# Nanobody variants against receptor-type tyrosine-protein phosphatase beta

The target is a fibronectin type-III domain of human receptor-type tyrosine-protein phosphatase beta.

Target sequence: PASVQGVIADNAYSSYSLIVSWQKAAGVAERYDILLLTENGILLRNTSEPATTKQHKFEDLTPGKKYKIQILTVSGGLFSKEAQTEGRT

Starting nanobody, numbered sequentially along the chain: QVQLQESGGGLVQPGGSLRLSCAASGFTFGRYQMSWVRQAPGEGREWVSGISNNGDITDYADSVKGRFTIARDNVKNTLYLLMDSLKSDDTAVYYCAKVHLSFSSPTIDPYDSWGQGTQVTVSS

Predicted complex (target, then binder):
């Protein structure tokens, strides 16, 4: 499956959250896995959204902290290369 | 079967130090990211620190950065948390947690196994 495009993370006027948005991956997608990592790359949260979804909100984050976000497109048991962005709360 | 056993907690004075250990068995320890998570009385669980499978990447919650050190020994299958300059706010049950690999299915929770926890109490 193809990676998503246009990944953006924004705090949405809250120091405790990030909203991640993206453009749909080309081709067939069954779901998106969204990973929240520390700036250094330690995985903190792993969640999924249906293929019809183009955004996800992470809540209960530390204010003023930079996070990495990775999105994987999943189809037929296969995973895309991750699309990555960073966001600061 | 996955087993995680924490030890090394206790009662210490503010400014004191403790070393927590977590003995792991039932899985290939060196393949997994590990974390320490704590829970103070009446509060939710708080991520404290994490370490990559081979130990080359570590990170810490801001509340403990500079005071705590996470380490692992993949020969002995043991995870450590070295805690210095302890404060009353560090009082909690500390859990060792195995981070799930997400390569084959979706998960909501990154942790798939936990220990029973070890109590750390910091009081004067």
């Amino acid at each position: 499956p193809a990676s998503v495009q246009g990944v953006i993370a924004d705090n949405a006027y809250s120091s405790y959250s990030l909203i991640v948005s993206w453009q749909k991956a080309a081709g067939v997608a069954e779901r998106y896995d969204i990973l929240l990592l520390t700036e250094n790359g330690i995985l903190l949260r792993n969640t999924s959204e249906p293929a019809t979804t183009k955004q996800h909100k992470f809540e209960d984050l530390t204010p003023g902290k930079k996070y990495k976000i990775q999105i994987l497109t999943v189809s037929g048991g296969l995973f895309s290369k991750e699309a990555q962005t960073e966001g600061r709360t | 079967q996955v087993q995680l056993q924490e030890s090394g907690g206790g009662l210490v004075q503010p400014g004191g130090s403790l070393r927590l250990s977590c003995a792991a068995s039932g899985f290939t320890f060196g393949r997994y990211q590990m974390s320490w998570v704590r829970q103070a009385p009446g509060e939710g669980r708080e991520w404290v620190s994490g370490i990559s499978n081979n130990g080359d990447i570590t990170d810490y919650a801001d509340s403990v950065k500079g005071r705590f050190t996470i380490a692992r020994d993949n020969v002995k299958n043991t995870l450590y948390l070295l805690m210095d300059s302890l404060k009353s706010d560090d009082t909690a049950v500390y859990y060792c947690a195995k981070v799930h690999l997400s390569f084959s299915s979706p998960t909501i929770d990154p942790y798939d196994s936990w220990g029973q926890g070890t109590q750390v109490t910091v009081s004067s």

All structures and binding effects here are computed, and would need confirming by experiment.

1. When Phe103→Gly/Ser105→Gly/Pro106→Gly/Ile108→Glu is introduced into the starting nanobody, predicted binding improves. The original CDR3 residues only graze the target. Glu108 forms a salt bridge with target Arg45, hydrogen-bonds to His56, lies against Thr47 and Phe58, and pairs its backbone with that of Asn46. The binder's Gly103 backbone also bonds to target Asn46. A more flexible loop may settle closer, though no single mutation can be credited. This variant becomes the template for further mutations.

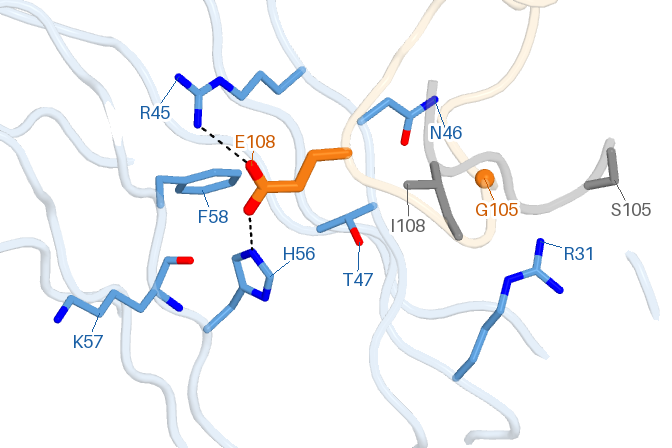
Ile108→Glu and Ser105→Gly, with old side chains gray, new ones orange, and target Arg31, Arg45, Asn46 and His56 blue. These views use one predicted model apiece and draw its polar contacts as dashes; the description keeps to bonds found in a majority of the models.

2. Ile57→Val/Asp59→Gln/Pro110→Leu brings a large predicted loss in complex formation. In the template, CDR2 residues Ile57 and Asp59 rest on target Asn40 and Ile42, with the aspartate hydrogen-bonding to target Thr38 and Asn40. Pro110 in CDR3 covers target Leu43, Leu44 and Arg45. The variant cannot be placed reliably, so it is unclear which patch suffers.

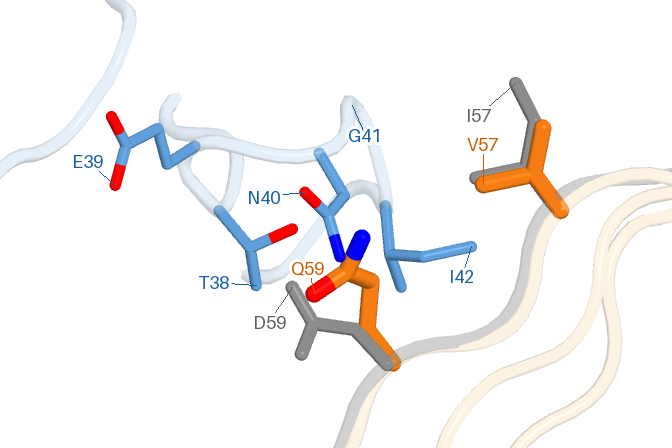
Asp59→Gln and Ile57→Val on the template's pose, beside target Thr38, Asn40 and Ile42.

3. Within the binder, Ile51→Met/Asp59→Trp/Gly105→Asp/Glu108→His sharply decreases predicted affinity. Ile51 and Gly105 have little target contact to lose, whereas Asp59 bonds to target Thr38 and Asn40, and Glu108 pairs with target Arg45. Removing those carboxylates is a plausible cause, but there is no dependable model of the new complex.

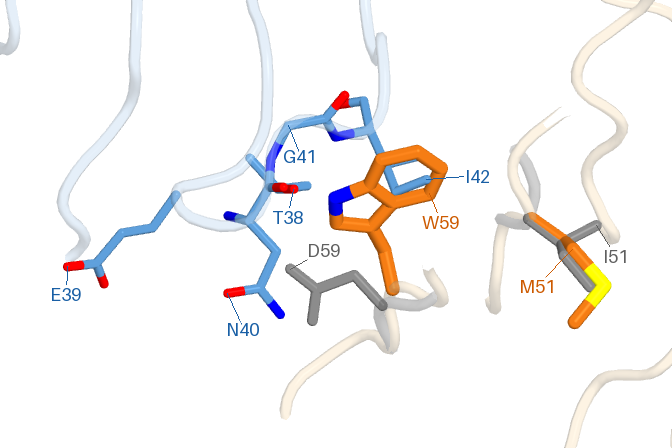
Asp59→Trp and Ile51→Met on the template's pose, near target Thr38 through Ile42.

4. If Thr58→Lys is introduced, binding is expected to stay about the same. Thr58 in CDR2 bonds to target Asn40 through its backbone, while Lys58 only brushes target Asn40 and Ile42. Binder Asp62 also stops packing against target Lys65. Neither contact appears decisive, and the template keeps threonine.

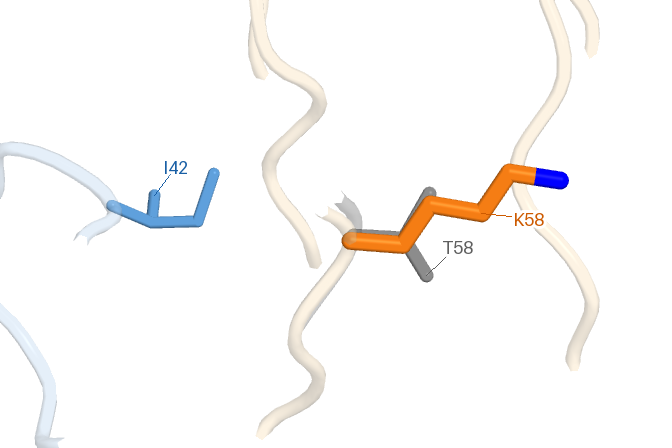
Thr58→Lys beside target Ile42.

5. Predicted binding strength for Gly50→Asp/Val99→Thr/Ser104→Asp is far lower than for the template, and no convincing complex emerges. Binder Gly50 lies near target Ile42 and binder Val99 rests on target Leu43, so polar replacements may suit this hydrophobic patch poorly. Ser104 in CDR3 sits near target Asp33, which could repel another aspartate.

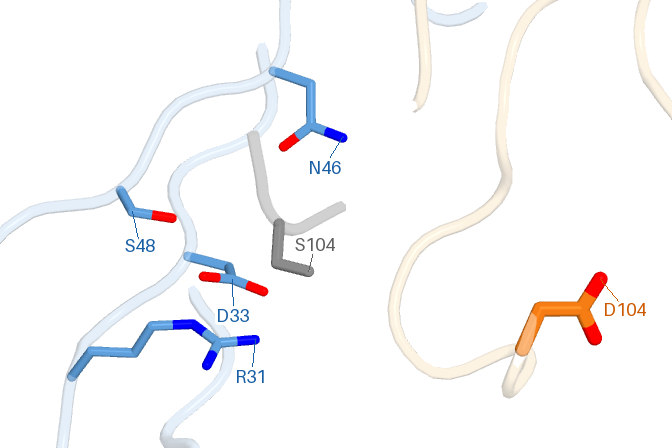
Ser104→Asp on the template's pose, with target Arg31, Asp33, Asn46 and Ser48.

6. In terms of predicted binding, Gly103→Phe/Ser104→Arg/Gly105→Ser/Glu108→Ile is a step backward. The variant restores much of the starting CDR3. Phe103 leans on target Phe79 in place of the backbone bond to Asn46, and Ile108 gives up glutamate's links to target Arg45, Asn46 and His56. Binder Arg104 and Ser105 make only glancing contact. The aromatic packing apparently does not repay the lost polar bonds.

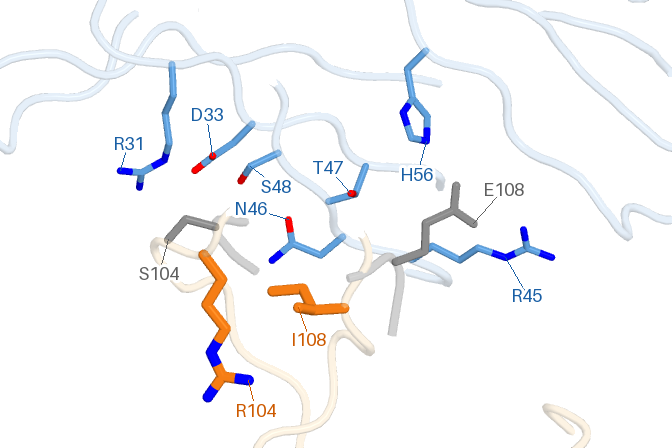
Glu108→Ile and Ser104→Arg with target Arg31, Asp33, Arg45, Asn46 and His56.

7. When His100→Arg is introduced into the template, modelled binding improves. His100 in CDR3 scarcely reaches target Asn46, whereas the longer arginine hydrogen-bonds to its backbone. Further along the loop, the Gly103 backbone gains a bond to target Ser48, and the Ser104 backbone to target Thr47 and Ser48. Binder Asp62 loses its packing against target Lys65, but a better seated CDR3 seems to outweigh that. This variant becomes the template.

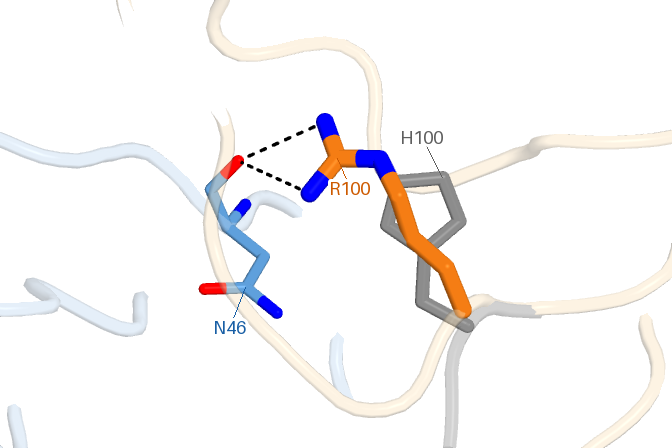
His100→Arg beside target Asn46.

8. The computed consequence of Ile57→Asn/Asp59→His/Gly105→Gln is a large loss of binding, with no trustworthy placement on the target. Binder Gly105 only skims target Ser48, so suspicion falls mainly on CDR2. There the variant removes both a hydrophobic partner for target Ile42 and the carboxylate that bonds to target Thr38 and Asn40.

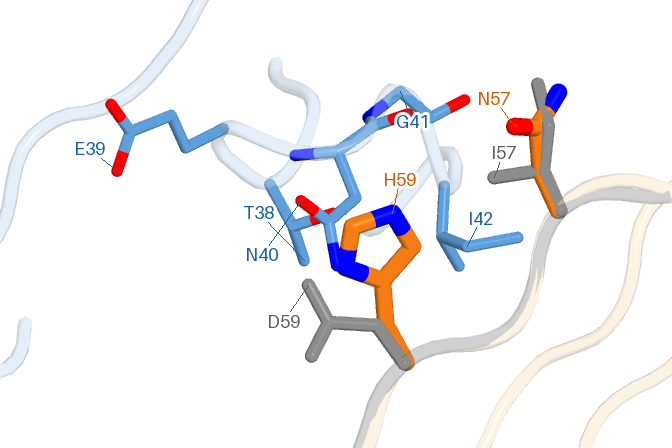
Asp59→His and Ile57→Asn on the template's pose, facing target Thr38, Asn40 and Ile42.

9. Within the binder, Ser102→Ile decreases predicted affinity. Ser102 in CDR3 touches target Phe79 and bonds through its backbone to target Asn46. Isoleucine instead reaches target Leu35 and Leu72, a reasonable hydrophobic match, and binder Pro110 gains contact with target Leu43. However, the neighbouring Gly103 exchanges its backbone bonds to target Asp33, Asn46 and Ser48 for a bond to Arg31. In this loop, the new packing seems to cost more than it returns.

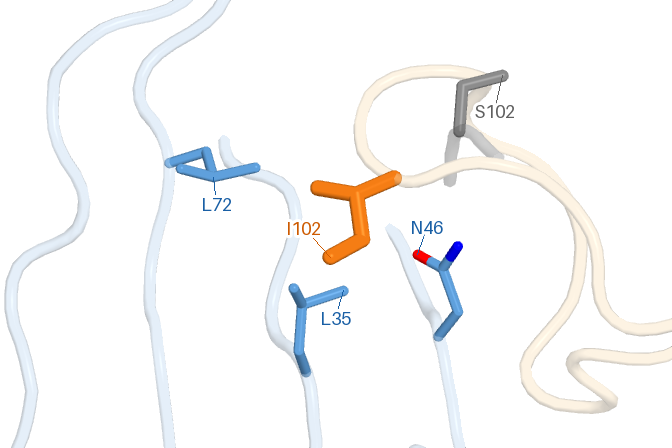
Ser102→Ile with target Leu35, Asn46 and Leu72, the template overlaid on the variant's pose.

10. If Ser102→Ile/Ser104→Arg/Glu108→Gly is introduced, binding is predicted to improve. Ile102 now contacts target Leu35, Leu72 and Phe79 together. Arg104 loses serine's backbone bonds to target Thr47 and Ser48, and Gly108 keeps only the backbone pairing with target Asn46. Binder Gly103 shifts its bond from target Asp33 to Arg31, Gly105 bonds to target Asp33, and framework Trp47 reaches target Ile42. Binder Arg100 loses its bond to target Asn46, and binder Gln33 its packing against target Leu43. Since Ser102→Ile alone is unfavorable, one or both accompanying mutations probably let the loop accommodate it. This variant becomes the template.

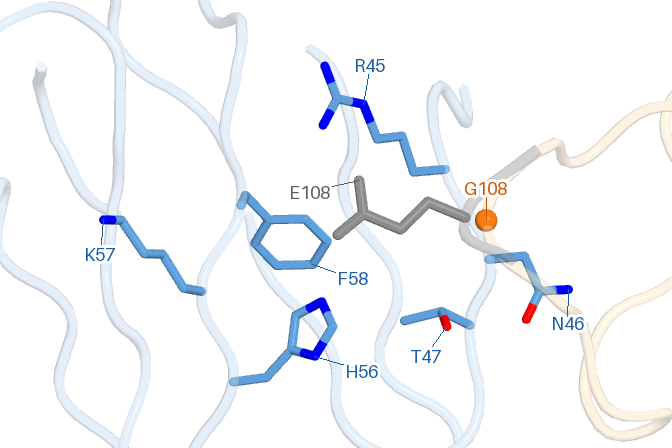
Glu108→Gly with target Arg45, Asn46, Thr47, His56 and Phe58.

11. Modelled binding for Gln33→Trp/Thr58→Gln/Asp59→Leu is much weaker than for the template, and the variant's position is unresolved. Gln33 in CDR1 hydrogen-bonds to the backbone of target Leu43, which bulky tryptophan may be unable to do. Leucine cannot replace Asp59's side-chain bonds to target Thr38 and Asn40. Binder position 58, which tolerates lysine, is a less likely cause.

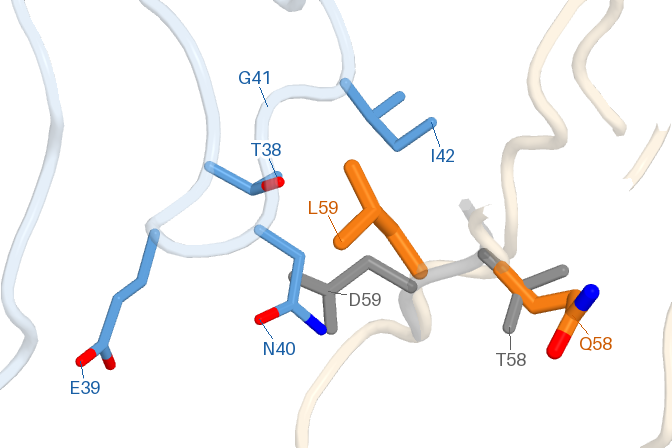
Asp59→Leu and Thr58→Gln on the template's pose, beside target Thr38 through Ile42.

12. In terms of predicted binding, Ile57→Tyr/Gly105→Ser/Thr107→Asp/Pro110→Ala is a large step backward. Tyr57 only brushes target Asn40 and Ile42, Ser105 loses the backbone bond to target Asp33, and Asp107 loses the backbone pairing with target Asn46. Ala110 keeps proline's contacts. Binder Trp47 and Asp59 also slip off target Ile42, and binder Ile102 off target Leu72. New bonds from Gln33 to target Gly41 and from Arg104 to target Asn46 apparently cannot offset this widespread loosening.

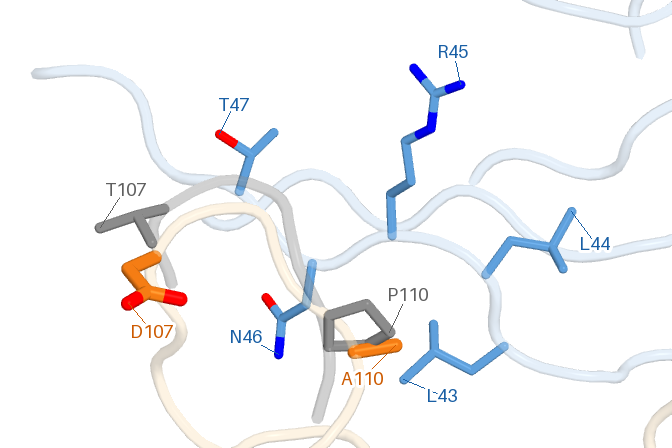
Pro110→Ala and Thr107→Asp along target Leu43 through Thr47.

13. When Gly108→Val is introduced, predicted binding declines steeply. The backbone pairing with target Asn46 survives, and the losses appear elsewhere in CDR3: Ile102 leaves target Leu72 and Phe79, and Gly103 loses its bond to target Arg31. A side chain branching close to the backbone may restrict the loop's shape and so displace residues several positions away.

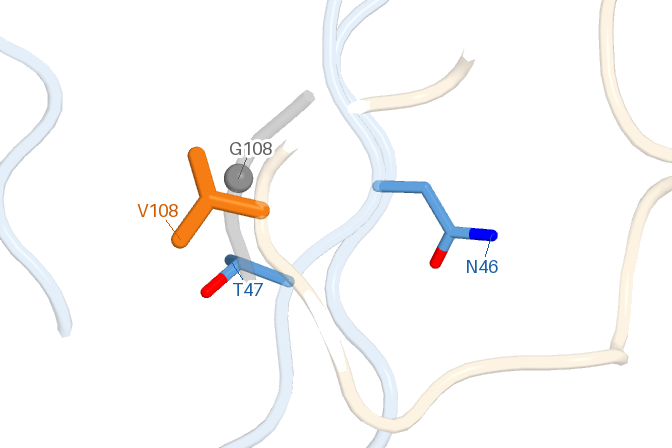
Gly108→Val beside target Asn46 and Thr47.

14. Asp59→Ile brings a large predicted loss in complex formation, leaving no reliable bound structure. Isoleucine could in principle pack against target Ile42, but its side chain cannot hydrogen-bond to target Thr38 or Asn40. This variant isolates position 59 and suggests that its polar bonds anchor CDR2, which could also explain the earlier losses involving it.

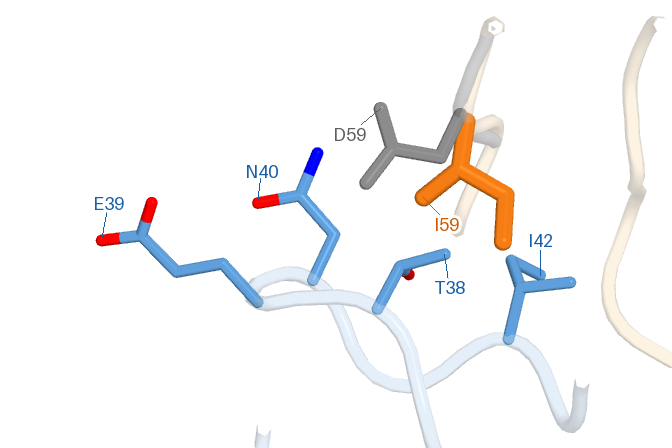
Asp59→Ile on the template's pose, with target Thr38, Glu39, Asn40 and Ile42.

15. Within the binder, Val99→Arg/Arg104→Ser/Gly105→Ser/Pro110→Val greatly decreases computed affinity. In the template, Val99 and Pro110 both rest on target Leu43, and Gly105 bonds to target Asp33. A long, charged arginine may fit poorly against that leucine, but the new complex is too uncertain to single out a mutation.

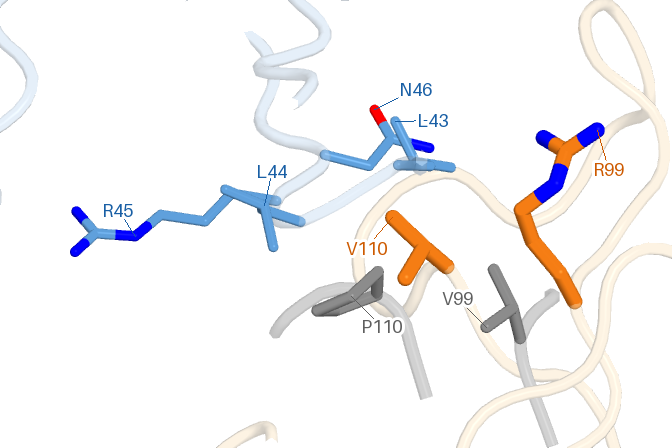
Pro110→Val and Val99→Arg with target Leu43, Leu44, Arg45 and Asn46.

16. If Gly50→Phe is introduced, binding is expected to weaken severely. Gly50 in CDR2 makes only marginal contact with target Ile42, yet the variant finds no credible binding position. Together with the loss in the variant carrying Gly50→Asp, this suggests there is little room for a side chain here.

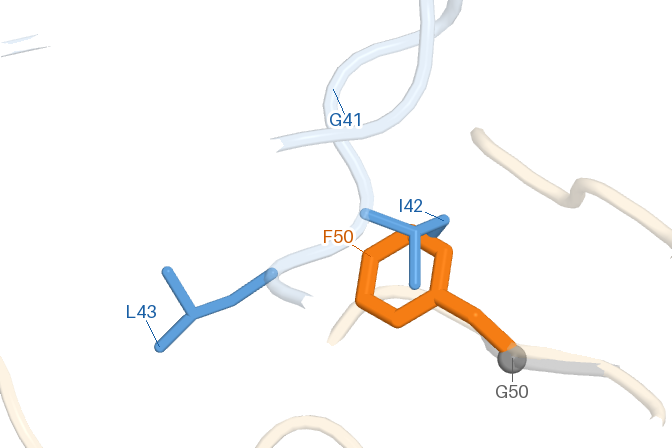
Gly50→Phe on the template's pose, next to target Gly41, Ile42 and Leu43.

17. Predicted binding strength for Ser52→Val/Ile57→Leu/Asp59→Phe/Leu101→Tyr is far below the template's, with no well-defined complex. Binder Ser52 and Leu101 only graze target Ile42 and Asn46, respectively, and leucine keeps position 57 hydrophobic. Losing Asp59's bonds to target Thr38 and Asn40 could be explanation enough, so little can be concluded about the other mutations.

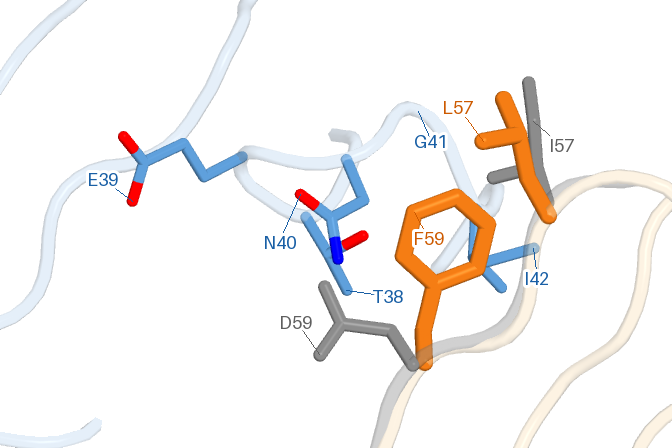
Asp59→Phe and Ile57→Leu on the template's pose, near target Thr38, Asn40 and Ile42.

18. In terms of modelled binding, Asp59→Gly/Gly106→Val/Gly108→Ala is a major step backward, and the new contacts cannot be established. Glycine removes the CDR2 carboxylate altogether. In the template's CDR3, Gly106 and Gly108 pair with the backbones of target Ser48 and Asn46, and added side chains may hinder that close approach.

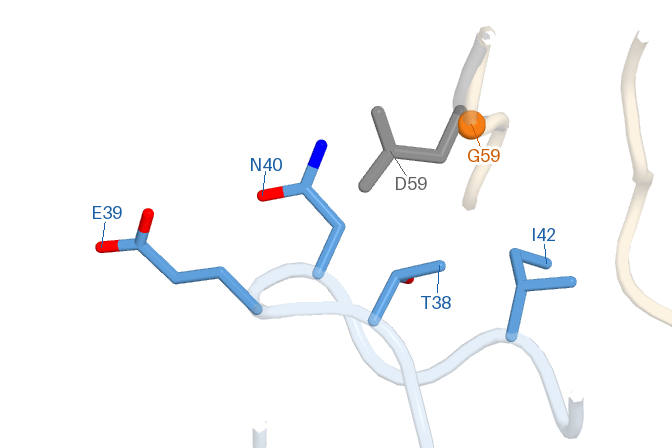
Asp59→Gly on the template's pose, with target Thr38, Glu39, Asn40 and Ile42.

The best design overall is variant 10, which is predicted to bind far better than the starting nanobody. It carries His100→Arg/Ser102→Ile/Phe103→Gly/Ser104→Arg/Ser105→Gly/Pro106→Gly/Ile108→Gly.

Final sequence: QVQLQESGGGLVQPGGSLRLSCAASGFTFGRYQMSWVRQAPGEGREWVSGISNNGDITDYADSVKGRFTIARDNVKNTLYLLMDSLKSDDTAVYYCAKVRLIGRGGTGDPYDSWGQGTQVTVSS

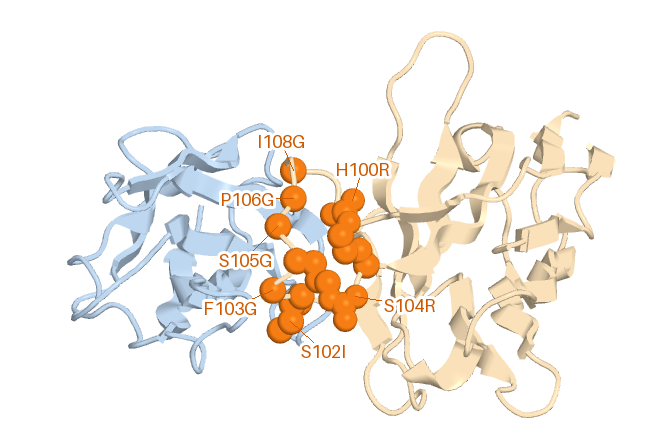
The whole final complex, with the target pale blue, the binder pale orange, and side chains that differ from the start as orange spheres.

The predictions favor a binder that holds the target's Thr38 to Leu43 loop with both polar and hydrophobic contacts. Binder Asp59 supplies hydrogen bonds there, and every variant replacing it fares far worse, whether the substitute is polar, aliphatic, aromatic or glycine. Binder Gln33 bonds to the same loop's backbone, while Trp47, Ile57, Val99 and Pro110 provide nonpolar surfaces for target Ile42, Leu43 and Leu44, although none of these is tested alone. Binder position 50 appears best left as glycine, whereas position 58 accepts lysine.

In CDR3, the predictions favor a glycine-rich loop that binds through its backbone. Gly103 and Gly105 reach target Arg31 and Asp33, and Gly106, Thr107 and Gly108 pair with the target strand at Ser48 and Asn46. Arg100 helps when introduced, though its hydrogen bond is absent from the final model. Ile102 suits the patch of target Leu35, Leu72 and Phe79, but among these variants it is part of a gain only alongside Arg104 and Gly108, a combination preferred even over Glu108 with its salt bridge. The clearest things to avoid in the binder are replacing Asp59, adding bulk at position 50, and placing a β-branched residue such as valine at position 108.